An isoleucine on a strand of Gar1, an H/ACA RNA-protein complex protein from Fervidicoccus fontis, sits at the centre of this site. A 90-residue minibinder meets it from two directions, with a helix and a loop. All structures and binding effects here are computed, with none measured in a laboratory.

The target sequence: MVKVLLKKLGVIEKVATNNLLLVKITDSKNIPNIGNRVLLPDFRGFGKVMDVIGNVNNPYAVIKPFKKEEDLSKYIGQVLLVDERTFTSRKKK

The starting binder: EEEILKFIEKNEEKVAELVVKYLKEGKEEEANEFRVLFIEIFEKYPKKALLIKNIYKEMKKILKEEGMEGKYNMSPKFLEKVEKEIEKLQ

Here is the predicted structure of the unmutated complex.
């Protein structure tokens, strides 16, 4: 059975340099890990978490979309989900 | 873009000071722009891993001196990736 833990990550607030996005994290107590996959609300894969920055009480996730686009501003205001399932902690024994 | 990297390379300490200054002034947007830039530089230029490490080291030093230690995410997992790249360059 595949365990999938999708949670609301937050809202895309700003387009940053070179196809990176800043997402204001909704729940500051539930910080995503680097590499976690993020999805659109219709569950399409959108990108991955590159880092978490900012004030510990008002954190932002830095997201790199899988698809390189010329204008990411159309995504401002979009809610993203994060997949908290982790498979990469130990790949082979 | 190339010119920005050259400026940062020559001014590691000043760049760190500027980011912390923005944080002190409550200008989180400006500080976050630099934080994203550091991620992008490392992604494009893994050979610049030492530059990135030095900037974060200086930012942490200044934050500690200012009594602001622990108030901001200083990217421990990102820095682990930076350290691995430094090991490859040596």

That isoleucine is Gar1's Ile53. The binder's third helix crosses the surrounding strands, its loop follows Gar1's Val52 to Val56, and its fifth helix reaches Gar1's Ile34. Every substitution is in the binder, and each step is compared with the template, the best design so far.

## Step 1: two alanines

Does predicted binding rise after Glu28Ala + Lys71Ala? No, it falls sharply, and no reliable complex emerges. In the template, Glu28 only grazes Gar1's Asn55 and Tyr60, while Lys71 bonds to Gar1's Val56 backbone to backbone, as alanine also could. These contacts leave the fall unexplained.

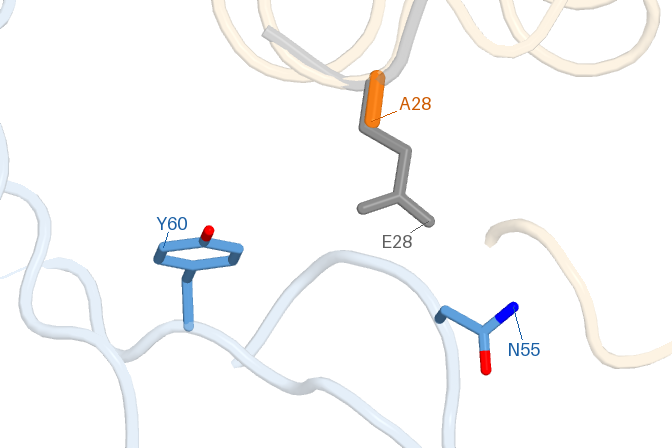
Glu28Ala overlaid on the template's pose near Gar1's Asn55 and Tyr60, with the old side chain gray, the new orange and target residues blue. The close-ups each come from a single predicted structure, whose polar contacts are dashed; a bond that most other predictions lack is treated as absent in the text.

## Step 2: the loop

What is the predicted outcome of Lys71Phe + Asn73Arg? A large reduction, with no dependable pose. Asn73 lies against Gar1's Val52 and Ile53 and hydrogen-bonds to the backbone of its Gly54. Arginine may be too long here, though Phe71 could also be responsible.

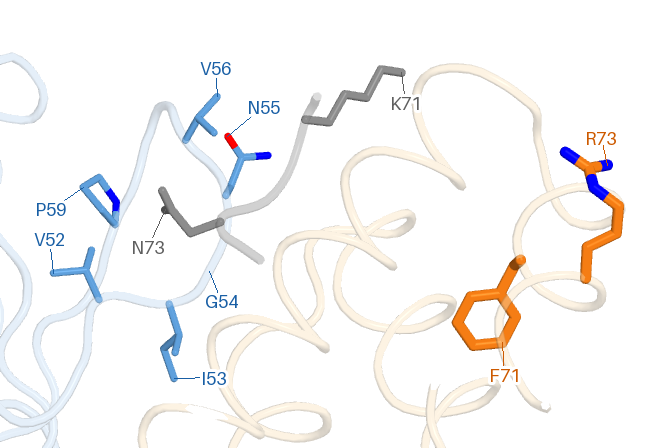
Asn73Arg and Lys71Phe overlaid on the template's pose along Gar1's Val52 to Val56.

## Step 3: along the third helix

Should we expect Glu28Asn + Arg35Lys + Glu40Gln to bind worse than the template? Yes, far worse, and its placement is uncertain. Arg35 rests on Gar1's Ile53, and Glu40 touches its Thr17 and hydrogen-bonds to its Asn18. The substitutions look mild, but removing two negative charges may matter against this lysine-rich target.

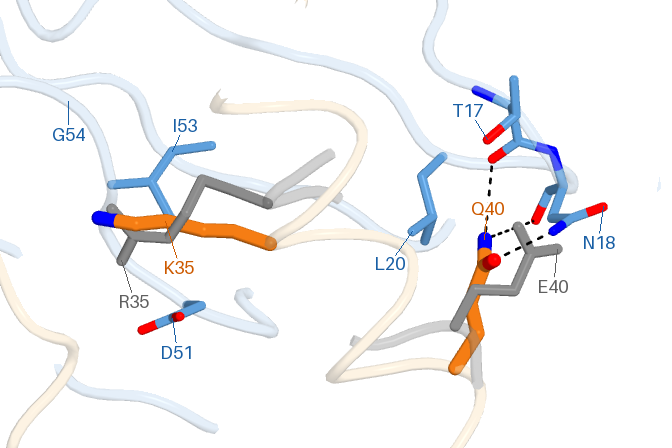
Glu40Gln and Arg35Lys near Gar1's Thr17, Asn18 and Ile53.

## Step 4: two leucines

Is Ile39Leu + Tyr72Leu a poorer binder in the prediction? Yes, much poorer, without a trustworthy pose. Ile39 contacts Gar1's Asp51 and Val62, and Tyr72 covers its Gly54 and Asn55. Leucine branches differently from isoleucine and lacks tyrosine's flat ring, so either fit might suffer.

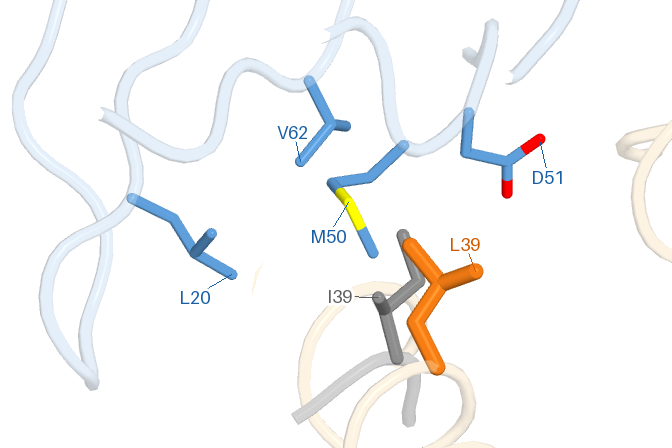
Ile39Leu beside Gar1's Asp51 and Val62.

## Step 5: glycine and proline

Does Arg35Gly + Met68Pro + Gly70Glu improve the modelled fit? No, predicted binding worsens greatly, and no clear docking remains. Glycine removes the side chain resting on Gar1's Ile53 and tends to loosen helices. Met68 makes no lasting contact and Gly70 only brushes Gar1's Val56, but replacing them could reshape the loop.

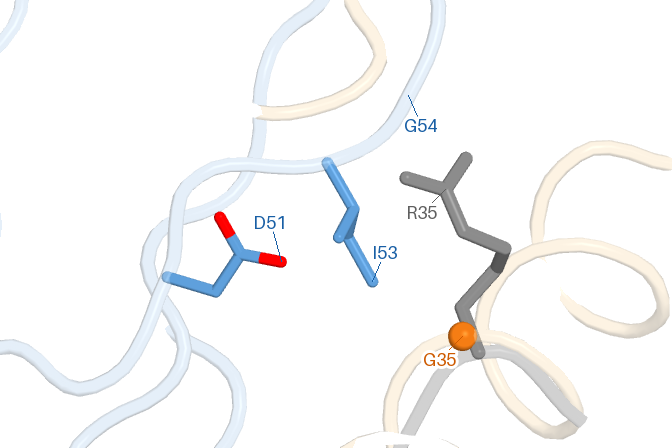
Arg35Gly beside Gar1's Asp51, Ile53 and Gly54.

## Step 6: the terminus and third helix

Does predicted binding rise after Glu1Met + Ile39Val + Glu43Asp? Yes, it rises, and this becomes the template. Residue 1 stays off the interface. Val39 keeps Gar1's Asp51 and trades its Val62 for its Met50. Asp43 still touches Met50 and adds a salt bridge to Gar1's Lys64, while the binder's Lys81 reaches Gar1's Ile34. Shorter side chains may seat the helix better, though the credit cannot be divided.

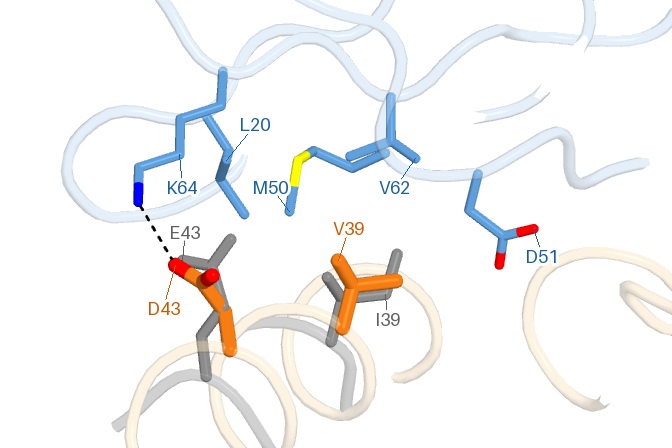
Ile39Val and Glu43Asp near Gar1's Met50, Asp51 and Lys64.

## Step 7: positions 40 and 75

What does the prediction give for Glu40Thr + Ser75Met? A steep reduction, with no convincing complex. In this template Glu40 hydrogen-bonds to Gar1's Thr17, and Ser75 to its Asp51. Threonine drops the charge, and methionine puts bulk in place of a small hydroxyl; either could be costly.

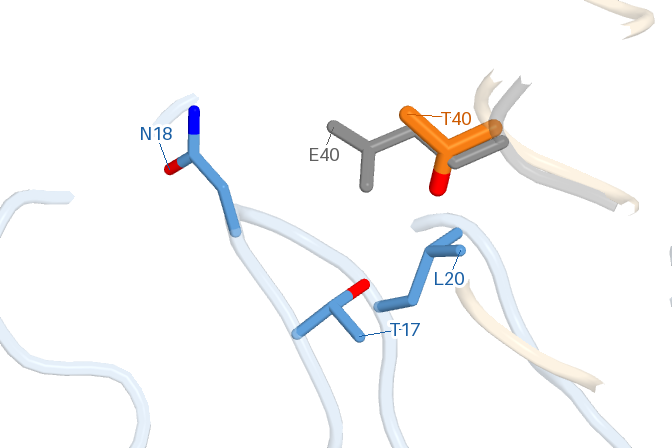
Glu40Thr overlaid on the template's pose near Gar1's Thr17, Asn18 and Leu20.

## Step 8: positions 40 and 77

Should Glu40Asp + Lys77Gln be expected to bind worse? No, it should bind better, and both substitutions carry forward. Asp40 moves its hydrogen bond from Gar1's Thr17 to Asn18 and contacts Gar1's Leu20. Lys77 merely leans on Gar1's Ile34, whereas Gln77 also hydrogen-bonds to that residue's backbone and to Gar1's Asn33. An amide both donates and accepts hydrogen bonds, which plausibly suits this target loop.

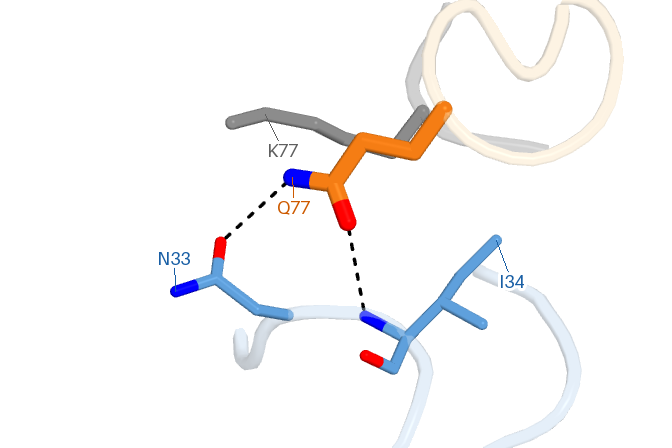
Lys77Gln beside Gar1's Asn33 and Ile34.

## Step 9: positions 36 and 77

Is Val36Tyr + Gln77Leu predicted to be a poorer binder? Yes, by a wide margin. Val36 nestles among Gar1's Ala16, Leu20, Leu22 and Val62. Tyrosine loses Leu20, and Asp40 loses both Leu20 and its bond to Asn18, as if the ring displaced the helix. Leu77 still touches Gar1's Asn33 and Ile34 but forfeits the hydrogen bonds.

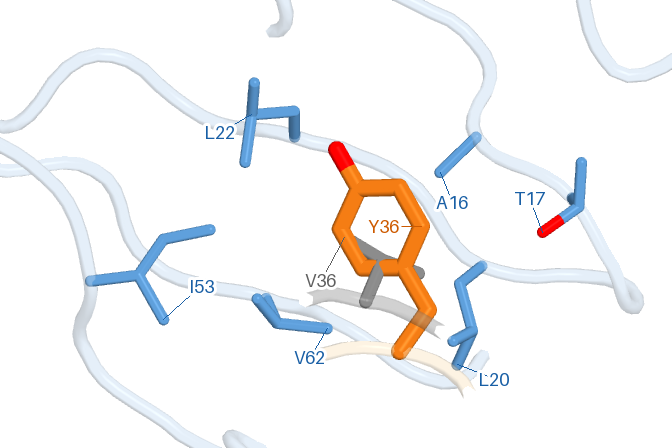
Val36Tyr among Gar1's Ala16, Leu20, Leu22 and Val62.

## Step 10: positions 73 and 75

Does Asn73Leu + Ser75Pro improve complementarity? No, predicted binding is about unchanged, so the template stays. Leu73 keeps the backbone pairing with Gar1's Gly54, loses the side-chain bond and reaches Gar1's Pro59. Pro75 exchanges the bond to Gar1's Asp51 for contact with its Ile34 and Val52. Arg35 gains a salt bridge to Asp51 as Glu33 loses one to Gar1's Lys14, so gains and losses may cancel.

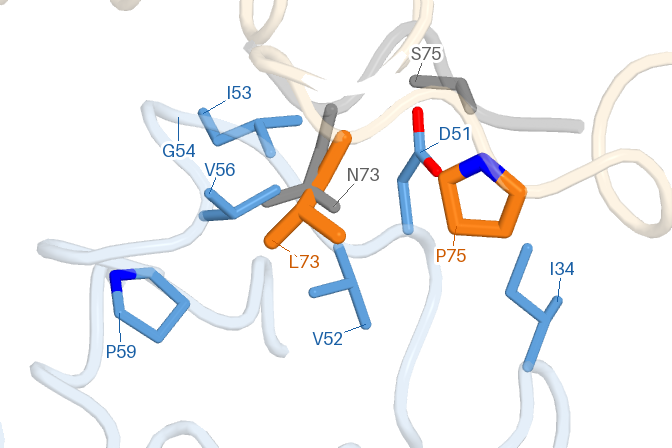
Asn73Leu and Ser75Pro near Gar1's Ile34, Asp51, Val52 and Gly54.

## Step 11: branched side chains

Does computed binding rise after Asn32Val + Gln77Thr? No, it falls heavily, leaving the pose unresolved. Asn32 sits against Gar1's Ile53, and threonine is probably too short for glutamine's bonds to Gar1's Asn33 and Ile34. Both newcomers also branch next to the backbone, which helices often disfavor.

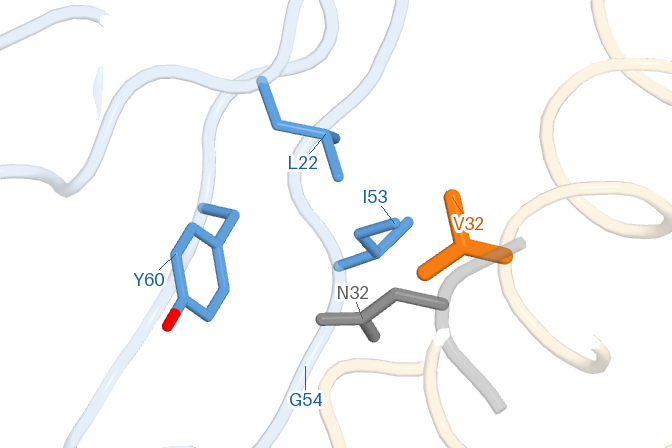
Asn32Val near Gar1's Ile53, Gly54 and Tyr60.

## Step 12: two aromatic rings

What is the modelled outcome of Val36Tyr + Lys71Phe? A large reduction, with no credible placement. Each substitution has already appeared in a failing pair. Tyrosine may again crowd the patch around Gar1's Leu20, but neither ring has been tested alone.

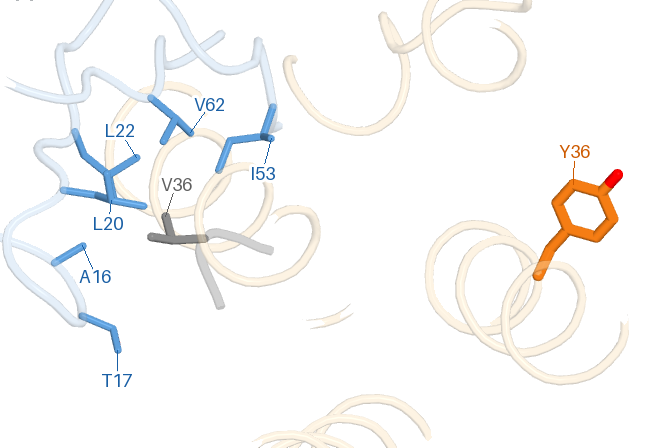
Val36Tyr overlaid on the template's pose among Gar1's Ala16, Leu20, Leu22 and Val62.

## Step 13: positions 28 and 77

Would we expect Glu28Asp + Gln77Phe to bind worse than the template? Yes, far worse. Asp28 loses glutamate's light touch around Gar1's Asn55 and Tyr60. Phe77 retains Gar1's Ile34 but loses Asn33 and the hydrogen bonds, suggesting that nonpolar bulk cannot replace the amide.

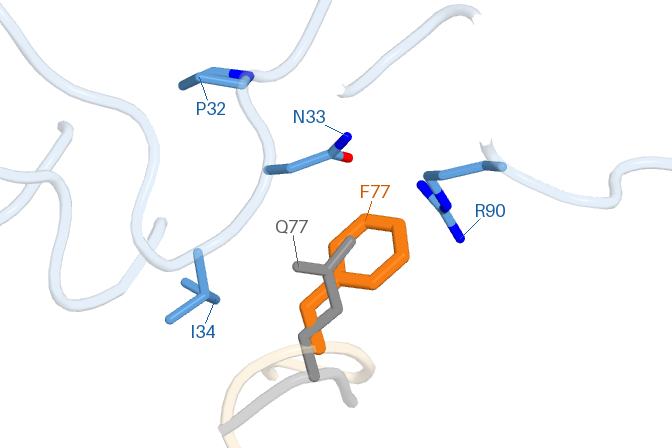
Gln77Phe beside Gar1's Asn33 and Ile34.

## Step 14: three nonpolar side chains

Is Glu28Leu + Asn32Leu + Ser75Ala a poorer binder as modelled? Yes, markedly, and the pose shifts. Leu28 settles on Gar1's Tyr60, Leu32 moves from its Ile53 to its Val62, and Ala75 loses the bond to its Asp51. Arg35 gains bonds, but Val36 leaves Gar1's Ala16 and Leu20, and Glu33's salt bridge breaks. The new contacts apparently come at the expense of more useful ones.

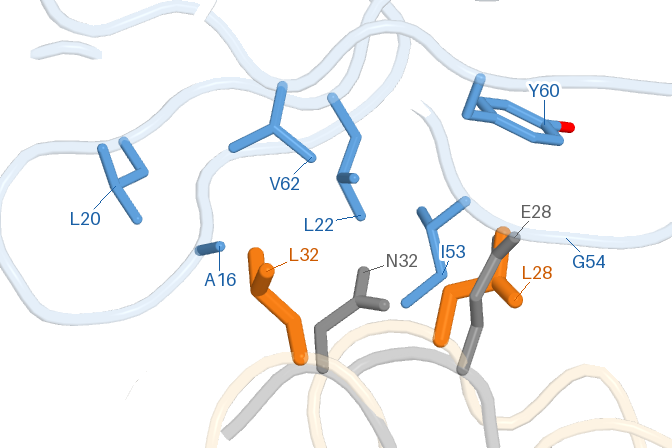
Asn32Leu and Glu28Leu near Gar1's Ile53, Tyr60 and Val62, with the old binder overlaid on the new pose.

## Step 15: positions 28 and 39

Does Glu28Thr + Val39Asp improve the computed interface? No, predicted binding worsens sharply, and the docking is unreliable. Val39 lies against Gar1's Met50 and Asp51, so aspartate would probably bring like charges together. Losing Glu28's reach toward Gar1's Asn55 may contribute too.

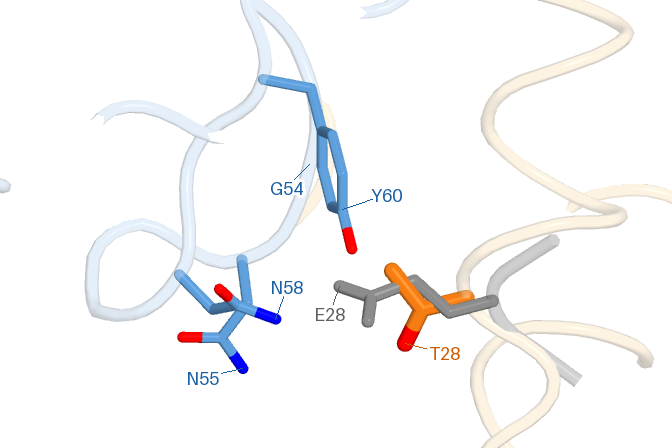
Glu28Thr overlaid on the template's pose near Gar1's Asn55 and Tyr60.

## Step 16: positions 33 and 73

Does predicted binding rise after Glu33Met + Asn73Thr? Yes, it rises, giving a new template. Met33 replaces the salt bridge to Gar1's Lys14 with packing on Lys14 and Ala16. Thr73 keeps the bonds to Gar1's Gly54 and adds one to the backbone of its Val52; a short hydroxyl seems well matched to this strand edge. Glu28 also gains a hydrogen bond to Gar1's Asn55. Either substitution could drive the gain.

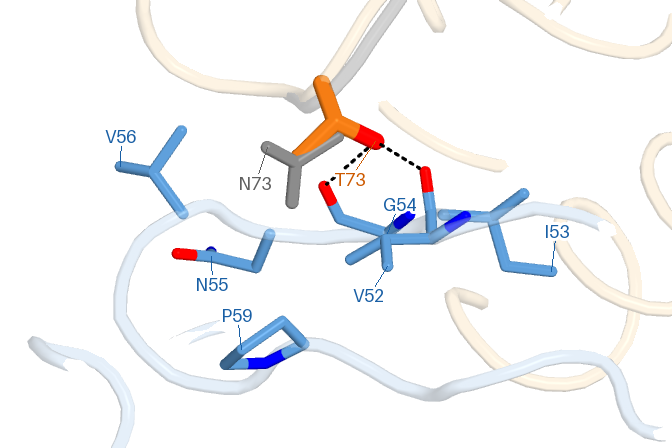
Asn73Thr beside Gar1's Val52, Ile53 and Gly54.

## Step 17: positions 32, 43 and 77

What outcome is predicted for Asn32Tyr + Asp43Glu + Gln77Lys? A large reduction. Tyr32 extends from Gar1's Ile53 to its Gly54, Asn55 and Tyr60, but Glu28 loses its hydrogen bond and Thr73 its side-chain bonds, perhaps through crowding. Glu43 keeps the salt bridge to Gar1's Lys64 with less packing. Lys77 bonds to Gar1's Asn33 but misses the backbone of its Ile34.

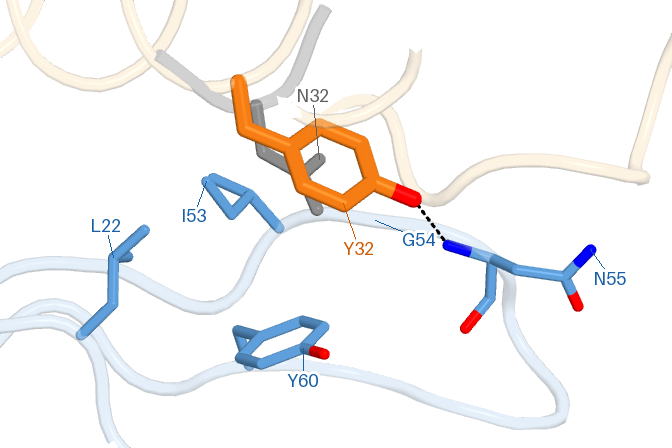
Asn32Tyr near Gar1's Ile53, Gly54, Asn55 and Tyr60.

## The design and its target

The best design comes from step 16 and carries Glu1Met + Glu33Met + Ile39Val + Glu40Asp + Glu43Asp + Asn73Thr + Lys77Gln. It is predicted to bind far better than the start, with a confidently modelled interface.

Its sequence: MEEILKFIEKNEEKVAELVVKYLKEGKEEEANMFRVLFVDIFDKYPKKALLIKNIYKEMKKILKEEGMEGKYTMSPQFLEKVEKEIEKLQ

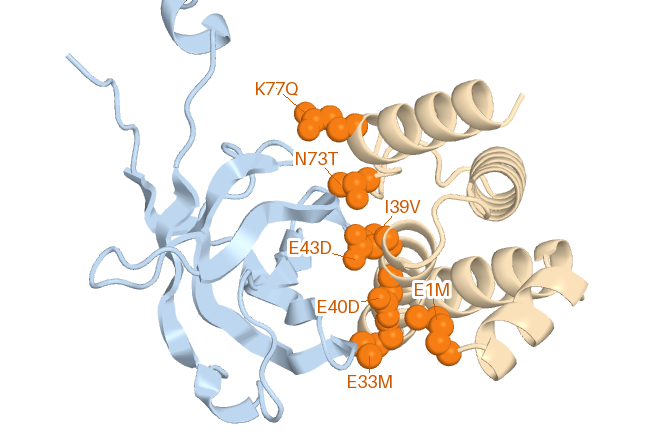
The final complex, with Gar1 pale blue, the binder pale orange and side chains that differ from the start as orange spheres.

What does Gar1 want? Because substitutions always come in groups, each preference is an inference. On the binder's third helix, the predictions favor compact valines at 36 and 39 over the patch around Gar1's Leu20, with Asn32 and Arg35 on its Ile53. They favor methionine at 33 near Gar1's Ala16, aspartate at 40 by its Thr17 and Leu20, and acids at 29 and 43 facing its Lys14 and Lys64.

In the binder's loop, they favor Lys71, Tyr72 and a small hydroxyl at 73 along Gar1's Val52 to Val56, with Ser75 bonding to its Asp51, although leucine at 73 with proline at 75 is tolerated. On the fifth helix, they favor glutamine at 77 for Gar1's Asn33 and Ile34.

They disfavor bulk at 32 and 36, negative charge at 39 and nonpolar residues at 77. Glu28 is also worth keeping, since every variant that replaces it is predicted to bind far worse.